# Worked problems on a minibinder for a putative acetyltransferase

## The two sequences and the site

The target is the putative phosphinothricin acetyltransferase YwnH from Anaeromyxobacter; the sequence shown may be one domain of it. The binder is a 73-residue minibinder. No assay stands behind these pages: structures and effects on binding alike are computed by a model.

Target: MRVRRLEPADLDACLDLFAAVCAERRWLATEPPVDRREVRRGWEALLGTGEGTLLLAEAGAGAPPAGLAMLVGRTLPQLGMLVASGSRRQGVGDALVRAAVGWARAAGARELVLHVFPHNTAARALYAKHGFAQTAVLRRAFPRSTGERWDAIRMTKPLRAGGDGG

Starting binder: MKNYELSEEEVDEALAEVARKASGSGTAEEAIERLSKRFPEMGEEEIKSLLLDALVVYFPPSGELYKYQKQLL

Folding the sequences together gives this model.
Amino acid sequence: MRVRRLEPADLDACLDLFAAVCAERRWLATEPPVDRREVRRGWEALLGTGEGTLLLAEAGAGAPPAGLAMLVGRTLPQLGMLVASGSRRQGVGDALVRAAVGWARAAGARELVLHVFPHNTAARALYAKHGFAQTAVLRRAFPRSTGERWDAIRMTKPLRAGGDGG
Amino acid sequence: MKNYELSEEEVDEALAEVARKASGSGTAEEAIERLSKRFPEMGEEEIKSLLLDALVVYFPPSGELYKYQKQLL
């Protein structure tokens, strides 16, 4: 599994992946309909300014994307992550988290933050394995299309200043 | 590392502050001040963390989030 920065040629495939995971209505805050033009514009801005990044996981050159990580902000980066349904439980999440942590350290961030739904127990276990700890529960923070409101868990990973590489 | 249980009211008040900011009618300093008065047990760093949480909720994963994040940090 290879992880690299998103390039403009990757945008359509990654937008397809994002929309497909959103359509599961289980893992991500965004639900259909996905405004692809708005999402593309936001991703282009993030890449263009360098105030974050997008990382793509792929099995090999030209393969469909297996997963995506988004990092928003350089000072206190917020991590968003998704894995294609057919690529789950194959180490894609581990590769993406390692690359995201590497990016955040290179950016000089002192910690990396994410939010995960309580029922996403696989993702919570993955993040815990990589040194994230729960730092908050946000009661009823995320409205759902059904009218429900879901809790979210904030998890935080402290990043040591690497001295030499930080 | 502290672990906070943030009530629906605390979350909703922070979301209202983000909405004011997004509409152009508020500053980060004003948001911190109002939330500090409303929730006096919360220190300034906890208030900032709550506002950052609210930004993530309000702005789905997109590049727009970083513009507002910088104003809180």
């Amino acid at each position: 599994m290879r992880v690299r920065r998103l390039e403009p040629a990757d945008l359509d495939a990654c937008l397809d992946l994002f929309a497909a995971v959103c359509a599961e209505r289980r893992w991500l805050a965004t639900e259909p309909p996905v405004d692809r033009r708005e999402v593309r514009r936001g991703w282009e801005a993030l890449l263009g300014t360098g105030e974050g990044t997008l990382l793509l996981a792929e099995a090999g050159a030209g393969a469909p994307p297996a997963g995506l990580a988004m990092l928003v902000g350089r000072t206190l980066p917020q991590l968003g992550m998704l894995v294609a349904s057919g690529s789950r439980r194959q180490g894609v999440g581990d590769a993406l988290v390692r690359a995201a942590v590497g990016w955040a350290r290179a950016a000089g961030a002192r910690e990396l933050v994410l939010h995960v739904f309580p029922h996403n127990t696989a993702a919570r276990a993955l993040y815990a394995k990589h040194g994230f700890a729960q730092t908050a529960v946000l009661r009823r923070a995320f409205p759902r299309s059904t009218g429900e409101r879901w809790d979210a868990i904030r998890m935080t990973k402290p990043l040591r200043a690497g001295g030499d590489g930080g | 590392m502290k672990n906070y249980e943030l009530s629906e009211e605390e979350v909703d008040e922070a979301l209202a502050e983000v909405a004011r900011k997004a509409s152009g009618s508020g500053t980060a300093e004003e948001a911190i001040e109002r939330l500090s008065k409303r929730f006096p047990e919360m220190g300034e760093e906890e208030i900032k963390s709550l506002l950052l949480d609210a930004l993530v909720v309000y702005f789905p994963p997109s590049g727009e989030l970083y513009k507002y994040q910088k104003q809180l940090l």

In the starting model, the backbones of binder Tyr4 and Leu6, in strand 1, hydrogen-bond with target Thr135, Val137 and Arg139. Binder Glu8, Asp12 and Asp53 face a basic patch of target Arg140, Arg149 and Arg154. Binder helix 3 lies near target Gln78, His115 and Phe142, while helix 4 covers target Val72, Gln78, Thr49 and Glu51. Each mutant below is made from the best design so far, which at first is the starting binder.

## Helix 4, strand 1 and helix 3

Problem: Binder Tyr66, in helix 4, rests against target Thr49 and Glu51. What does Y66E do?

Solution: Predicted binding is weaker, and the start stays the best design so far. Glu66 still touches target Glu51, but both are acidic, and binder Lys70 now reaches Glu51 too. Repulsion between like charges probably contributes.

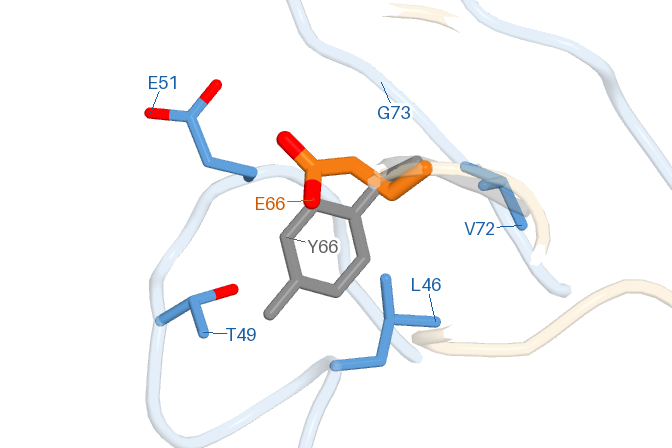
Y66E, with the old side chain in gray, the new one in orange and target residues, including Thr49 and Glu51, in blue. Here and below, any dashes link polar atoms that lie close in one sampled model; the description keeps to bonds found in a majority of the models.

Problem: Binder Leu6 sits in strand 1. Its backbone hydrogen-bonds with target Val137 and Arg139, and its side chain covers target Leu138. What happens with L6Q?

Solution: The mutant is far inferior by the score and is not kept. The model finds no placement it trusts, so no new contacts can be read. A plausible reason is that polar Gln suits the greasy surface of Leu138 poorly.

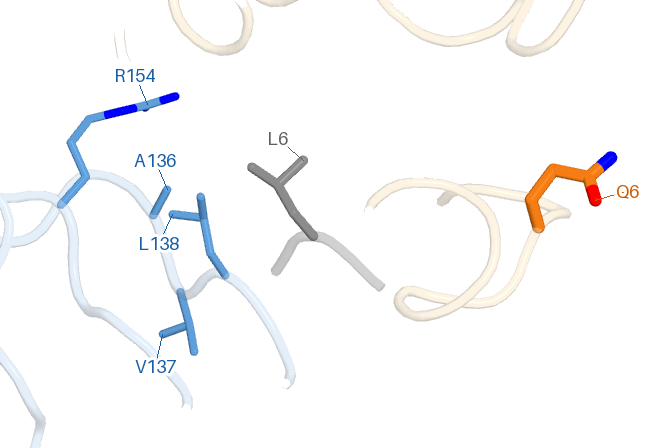
L6Q laid onto the earlier design's pose, near target Val137, Leu138 and Arg154.

Problem: Binder Val56, in helix 3, touches target Gln78 and His115. Does the larger ring of V56F help?

Solution: It falls far behind in the prediction, and the start remains the best. Phe56 keeps both contacts and adds target Leu79. Nearby, binder Phe59 gains Met70 and Val72, and Tyr66 gains a hydrogen bond to Thr49, but binder Leu65 loses Val72 and Gln78. The extra bulk may be what disturbs Leu65; more contacts do not mean a better score here.

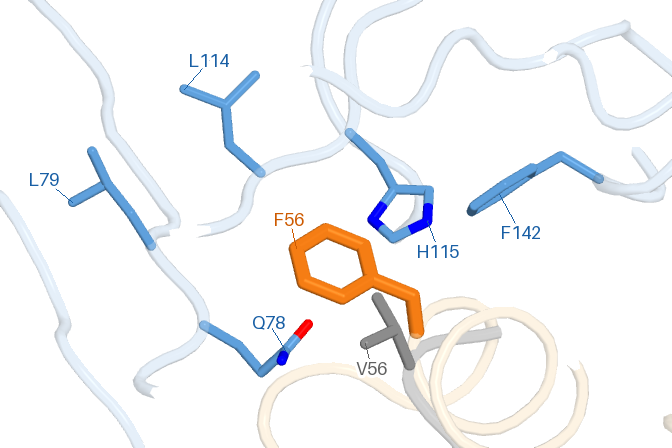
V56F beside target Gln78, Leu79 and His115.

Problem: Return to binder Tyr66, against target Thr49 and Glu51. What if Y66F removes only the hydroxyl?

Solution: Predicted affinity is about level, so the mutation is not carried forward. Phe66 touches target Leu46 and Glu51, and binder Glu5 gains a contact with Arg139. The ring seems to matter more than the hydroxyl.

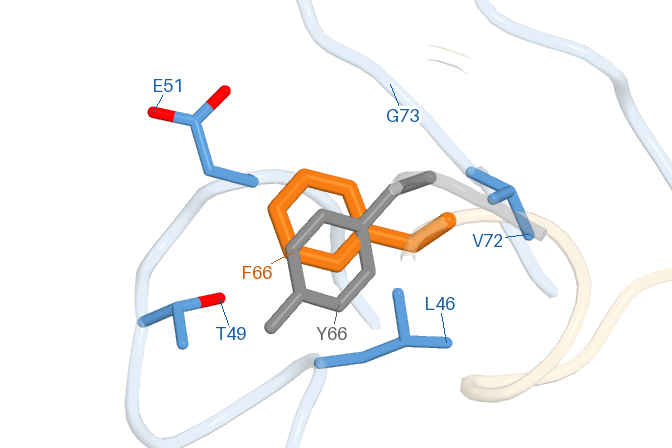
Y66F near target Leu46, Thr49 and Glu51.

Problem: Take L6R + D12R. Leu6 covers target Leu138 from strand 1, and Asp12, in helix 1, forms a salt bridge with target Arg149. What do two arginines do?

Solution: A large predicted loss; the start is kept. Arg6 retains the backbone hydrogen bonds and Leu138 but comes close to target Arg154, of like charge. Arg12 has no steady partner, and binder Glu8 loses its salt bridge with Arg149. Adding positive charge beside a basic patch is a likely cause, though the pair cannot show which mutation costs more.

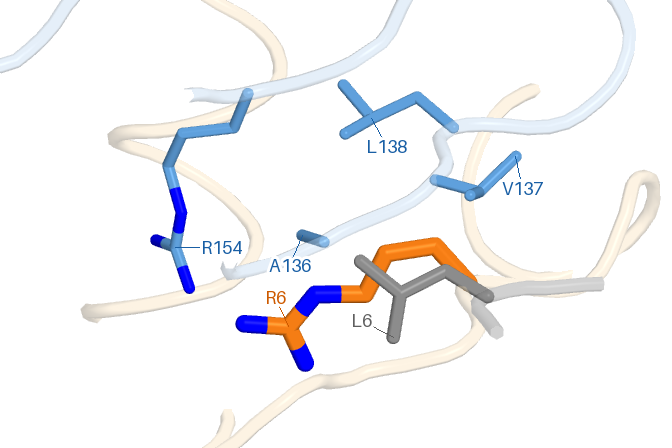
L6R near target Val137, Leu138 and Arg154.

## The loops, helix 3 and strand 1

Problem: Now K2N + S62I. Binder Lys2, in the N-terminal loop, grazes target Thr135; Ser62, in the loop before helix 4, grazes target Met70 and Val72. Is this pair an improvement?

Solution: Predicted binding is much weaker, and neither mutation is kept. Asn2 and Ile62 still make only glancing contacts, but neighbouring Met1 loses target Thr135, Thr156 and Pro158. That loss may matter; the two mutations cannot be told apart.

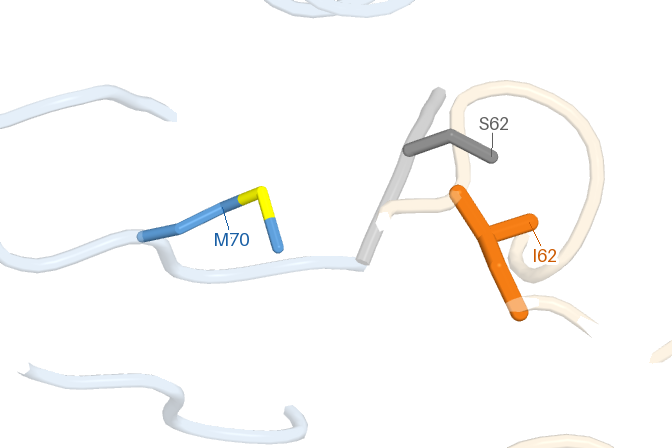
S62I near target Met70.

Problem: Binder Leu50, in helix 3, has only a light touch on target Arg154. Could L50D, placing an acid near that arginine, do better?

Solution: No: the mutant ranks far worse, and the start stands. The model no longer settles on a trustworthy pose, so no salt bridge can be claimed. The slight original contact does not explain so large a drop; perhaps the charge upsets the binder's own packing.

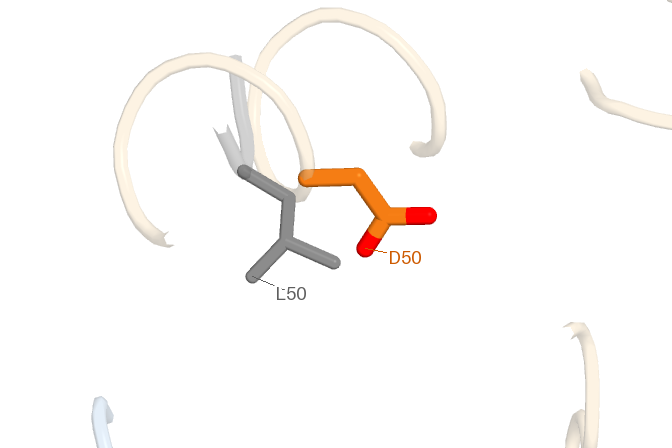
L50D, with no target residue close enough to be drawn.

Problem: Back to binder Leu6, over target Leu138. What does L6F do?

Solution: The mutant comes out ahead in the prediction and becomes the best design so far. Phe6 keeps the backbone hydrogen bonds with target Val137 and Arg139, and its side chain covers Ala136 as well as Leu138. Binder Ser49 gains a hydrogen bond to Arg154, which Asp53 now also lies against. The larger nonpolar ring probably suits this surface.

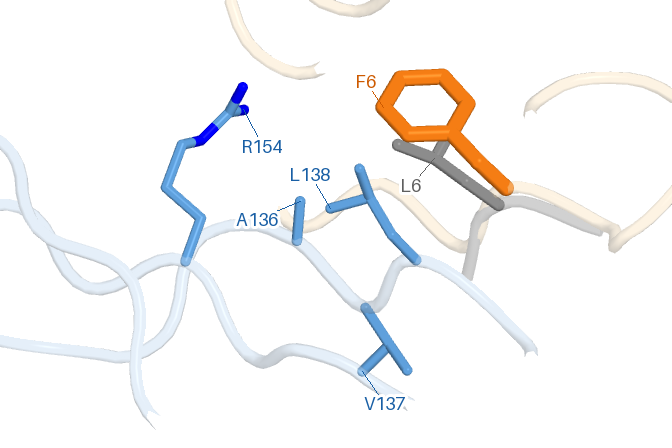
L6F near target Ala136, Val137 and Leu138.

Problem: With Phe6 in place, consider binder Leu65, in helix 4, which rests on target Val72 and Gln78. What does L65P do?

Solution: It is far inferior by the score, and the Phe6 design is retained. The whole pose shifts and Pro65 holds no steady contact. Proline is smaller and stiffer than leucine, which may explain the lost grip.

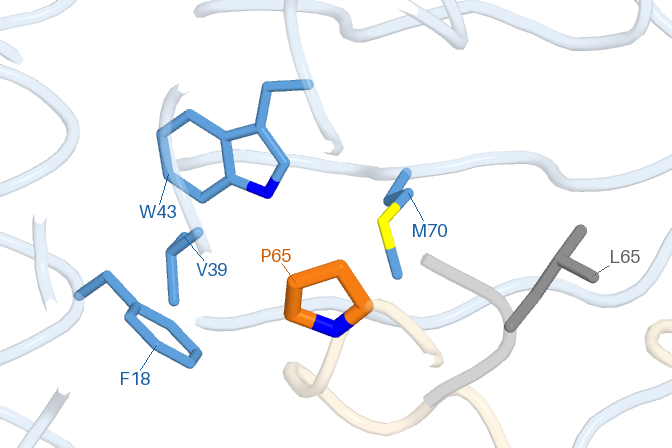
L65P, with the old binder laid onto the new pose, near target Phe18, Val39 and Met70.

Problem: Next is F6Y + S25E. Phe6 covers target Ala136 and Leu138; Ser25, in a loop, touches nothing on the target. Does the pair help?

Solution: Predicted affinity is lower, so Phe6 and Ser25 stay. Tyr6 repeats every contact of Phe6, and Glu25 touches nothing. The one listed loss is the Ser49 hydrogen bond to target Arg154. The added hydroxyl may be unwelcome on a nonpolar surface, but the pair does not isolate it.

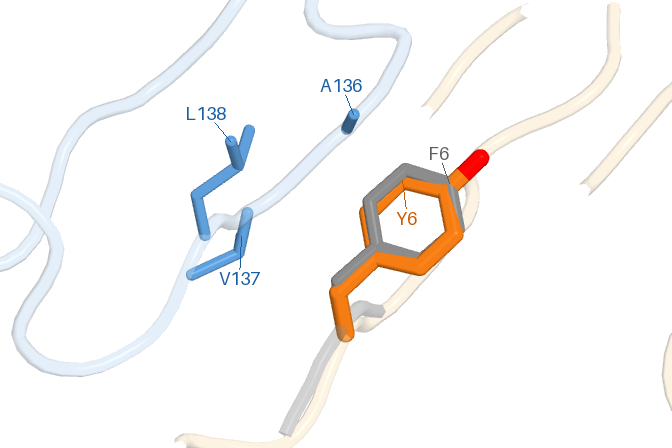
F6Y near target Ala136, Val137 and Leu138.

## The loop before helix 4, and helix 4

Problem: Try K21M + P60T. Binder Lys21, in helix 1, has no steady target contact, and Pro60, in the loop before helix 4, grazes target Ala29. What follows?

Solution: A predicted gain: both mutations are carried forward in the new best design so far. Met21 still touches nothing, and Thr60 grazes Ala29 and Thr30. Nearby, binder Pro61 gains target Val39 and Tyr66 gains Leu46 and Val72, while Val57 loses Ala141. The fuller contacts around Tyr66 may help, but credit cannot be divided.

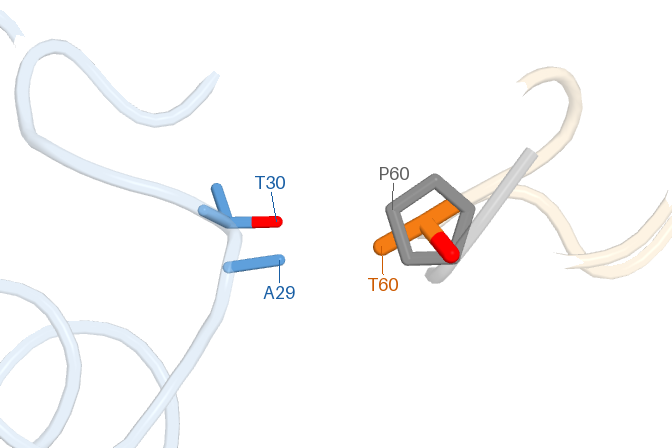
P60T near target Ala29 and Thr30.

Problem: From this design, take T60L + Y66E. Thr60 has its glancing contacts, and Tyr66 now covers target Leu46, Glu51 and Val72. Is the pair better?

Solution: It falls behind in the prediction and is dropped. Leu60 holds no steady contact. Glu66 sits near like-charged Glu51, yet touches Gly73 and hydrogen-bonds to Thr75 and to the backbone of Arg74 and Thr75. Losing the aromatic ring is a likely cost, though two mutations are mixed here.

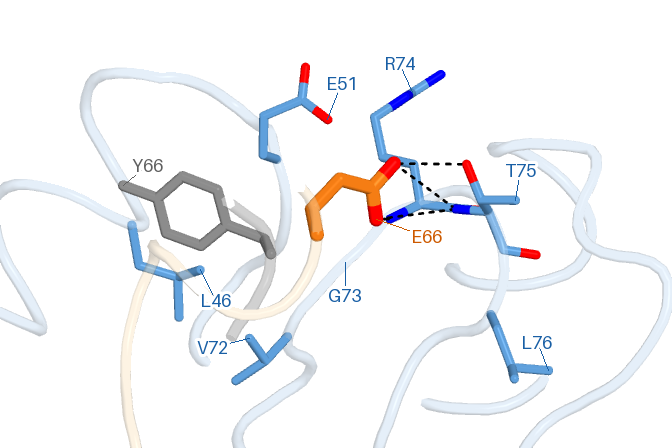
Y66E near target Leu46, Glu51, Gly73 and Thr75.

Problem: Binder Glu64, in helix 4, has no steady target contact. Does removing its charge with E64Q matter?

Solution: Hardly: the score is about the same, and Glu64 is kept. Gln64 touches nothing on the target either, which fits the small effect.

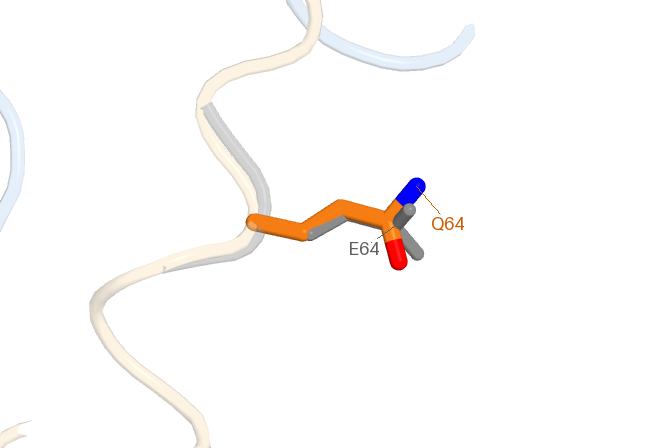
E64Q, with no target residue close enough to be drawn.

Problem: What does Y66E do alone in this background, where Tyr66 covers target Leu46, Glu51 and Val72?

Solution: The mutant ranks worse, and Tyr66 stays. Glu66 touches Gly73 and hydrogen-bonds to Thr75 and the backbone of Arg74, while binder Pro61 loses Phe18 and Val39 and Glu5 loses Arg139. The new polar contacts apparently do not repay the lost aromatic surface.

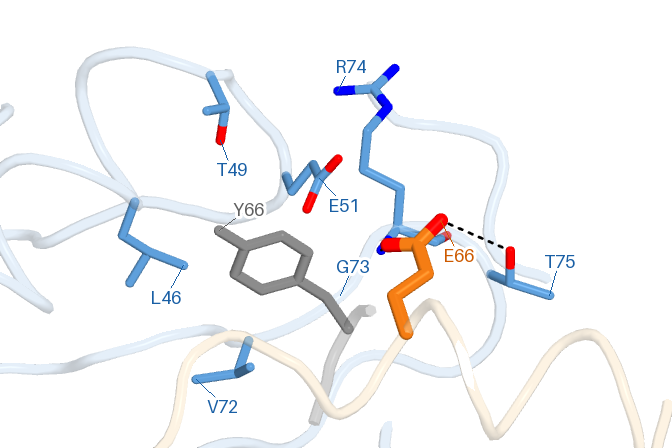
Y66E near target Leu46, Val72, Gly73 and Thr75.

Problem: Consider L65P + Y66E. Leu65 rests on target Val72 and Gln78, beside Tyr66 on Leu46, Glu51 and Val72. Can the two changes work together?

Solution: Predicted binding is weaker, and neither is kept. Pro65 retains Val72 but not Gln78; Glu66 touches only Glu51, with which binder Lys70 now forms a salt bridge. Less nonpolar cover is a reasonable explanation, with the shares unknown.

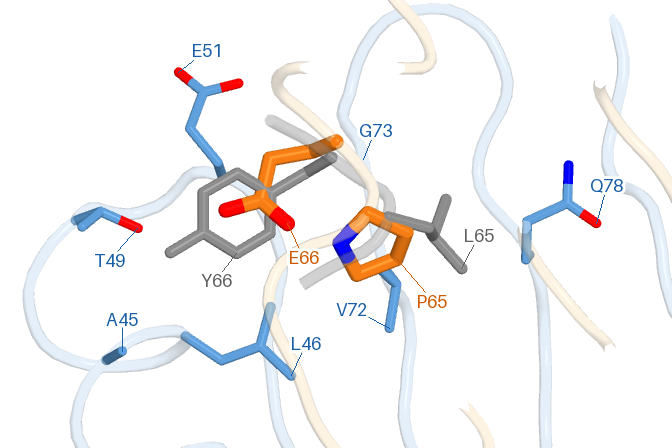
Y66E and L65P near target Leu46, Glu51, Val72 and Gln78.

Problem: Now S49A + Y66E. Ser49, in helix 3, hydrogen-bonds to target Arg154, and Tyr66 has the contacts just described. What is the result?

Solution: The pair is inferior by the score, so both original residues remain. Ala49 only grazes Arg154, because its side chain cannot hydrogen-bond, and Asp53 no longer lies against that arginine. Glu66 touches Gly73, near like-charged Glu51. Y66E alone already scores worse, so the cost of S49A stays unclear.

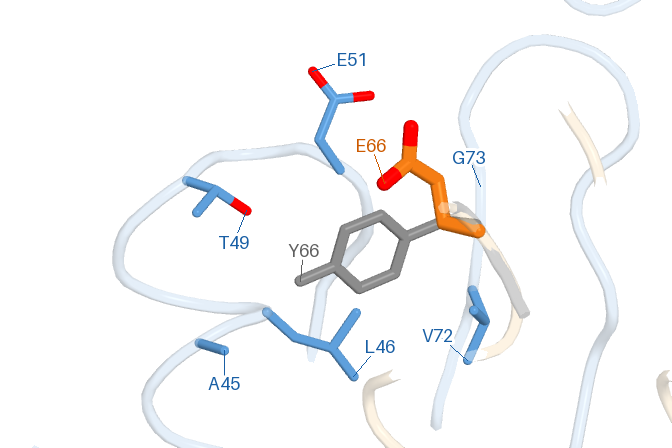
Y66E near target Leu46, Glu51, Val72 and Gly73.

Problem: Examine K2R + Q69L. Lys2 grazes target Thr135; the Gln69 side chain, in helix 4, touches Leu76 and hydrogen-bonds to its backbone. Does the pair help?

Solution: Predicted affinity is lower, and the best design so far is unchanged. Arg2 grazes Thr135 as before. Leu69 has only light contact with Val72 and Gly73, and its side chain cannot replace the hydrogen bond. Tyr66 gains Thr49 but loses Val72. This pair alone does not assign the loss.

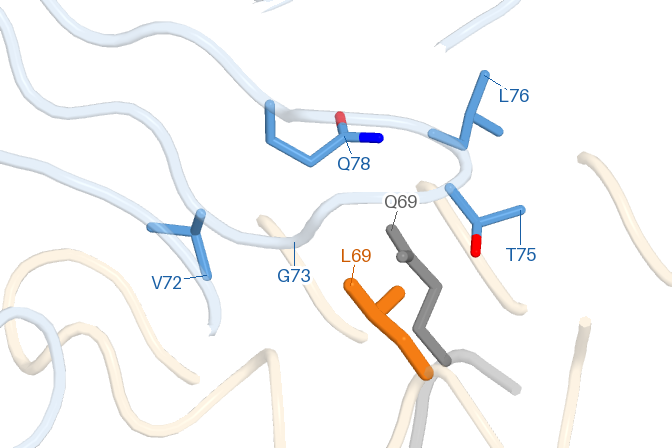
Q69L near target Val72, Gly73 and Leu76.

Problem: What does Q69L do without K2R?

Solution: It too comes out behind in the prediction, so Gln69 stays. Leu69 again makes only light contact with Val72 and Gly73. Binder Lys70 gains a salt bridge with target Glu51, while Pro61 loses Val39 and Tyr66 loses Val72. The missing side-chain hydrogen bond is a likely reason.

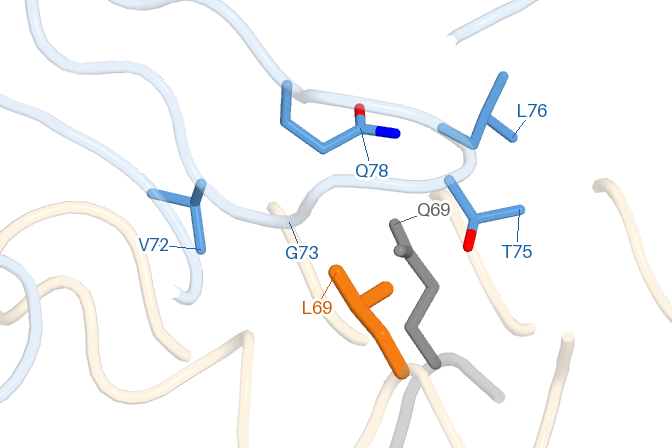
Q69L near target Val72, Gly73, Thr75 and Leu76.

## Strand 1 beside Arg139

Problem: Binder Glu5, in strand 1, forms a salt bridge with target Arg139. What if E5Y trades the charge for a ring?

Solution: The prediction barely distinguishes the two, and Glu5 is kept. Tyr5 lies against target Val137 instead. One contact may roughly offset the other.

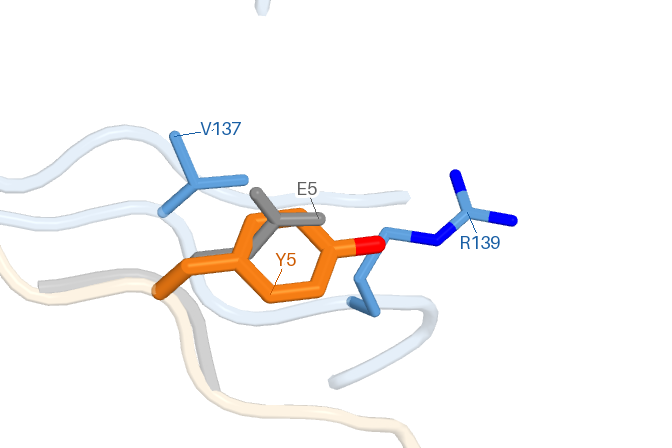
E5Y near target Val137 and Arg139.

The overall best is therefore the start plus L6F + K21M + P60T, predicted to bind better than the start.

Final binder: MKNYEFSEEEVDEALAEVARMASGSGTAEEAIERLSKRFPEMGEEEIKSLLLDALVVYFTPSGELYKYQKQLL

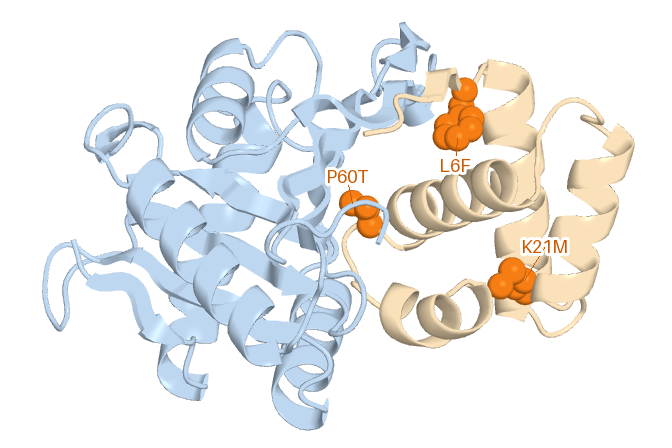
The whole final complex, with the target in pale blue, the binder in pale orange and the side chains that differ from the start as orange spheres.

## What this target wants from a binder

At binder position 6, over target Ala136 and Leu138, the predictions favor a large nonpolar side chain: Phe ranks above Leu, and Gln far below it. Arg and Tyr also lose, but each was tested alongside another mutation.

At position 66, near target Leu46, Glu51 and Val72, they favor an aromatic ring. Tyr and Phe score alike, while Glu loses alone in two backgrounds and in every pair tried. Avoid an acid beside Glu51, even where it finds new hydrogen bonds.

Around them, keep a modest Val at 56, since Phe costs much; Leu at 65, since Pro loses; and Gln at 69, whose side chain reaches the backbone of Leu76. Leu50 also deserves to stay, though its contacts do not say why.

Facing target Arg140, Arg149 and Arg154, acids at 8, 12 and 53 make sensible partners, and added positive charge looks risky, although it was tested only as a pair. Position 5 tolerates Glu or Tyr, and position 64 tolerates Glu or Gln. The gain from K21M + P60T belongs to the pair until each is tested alone.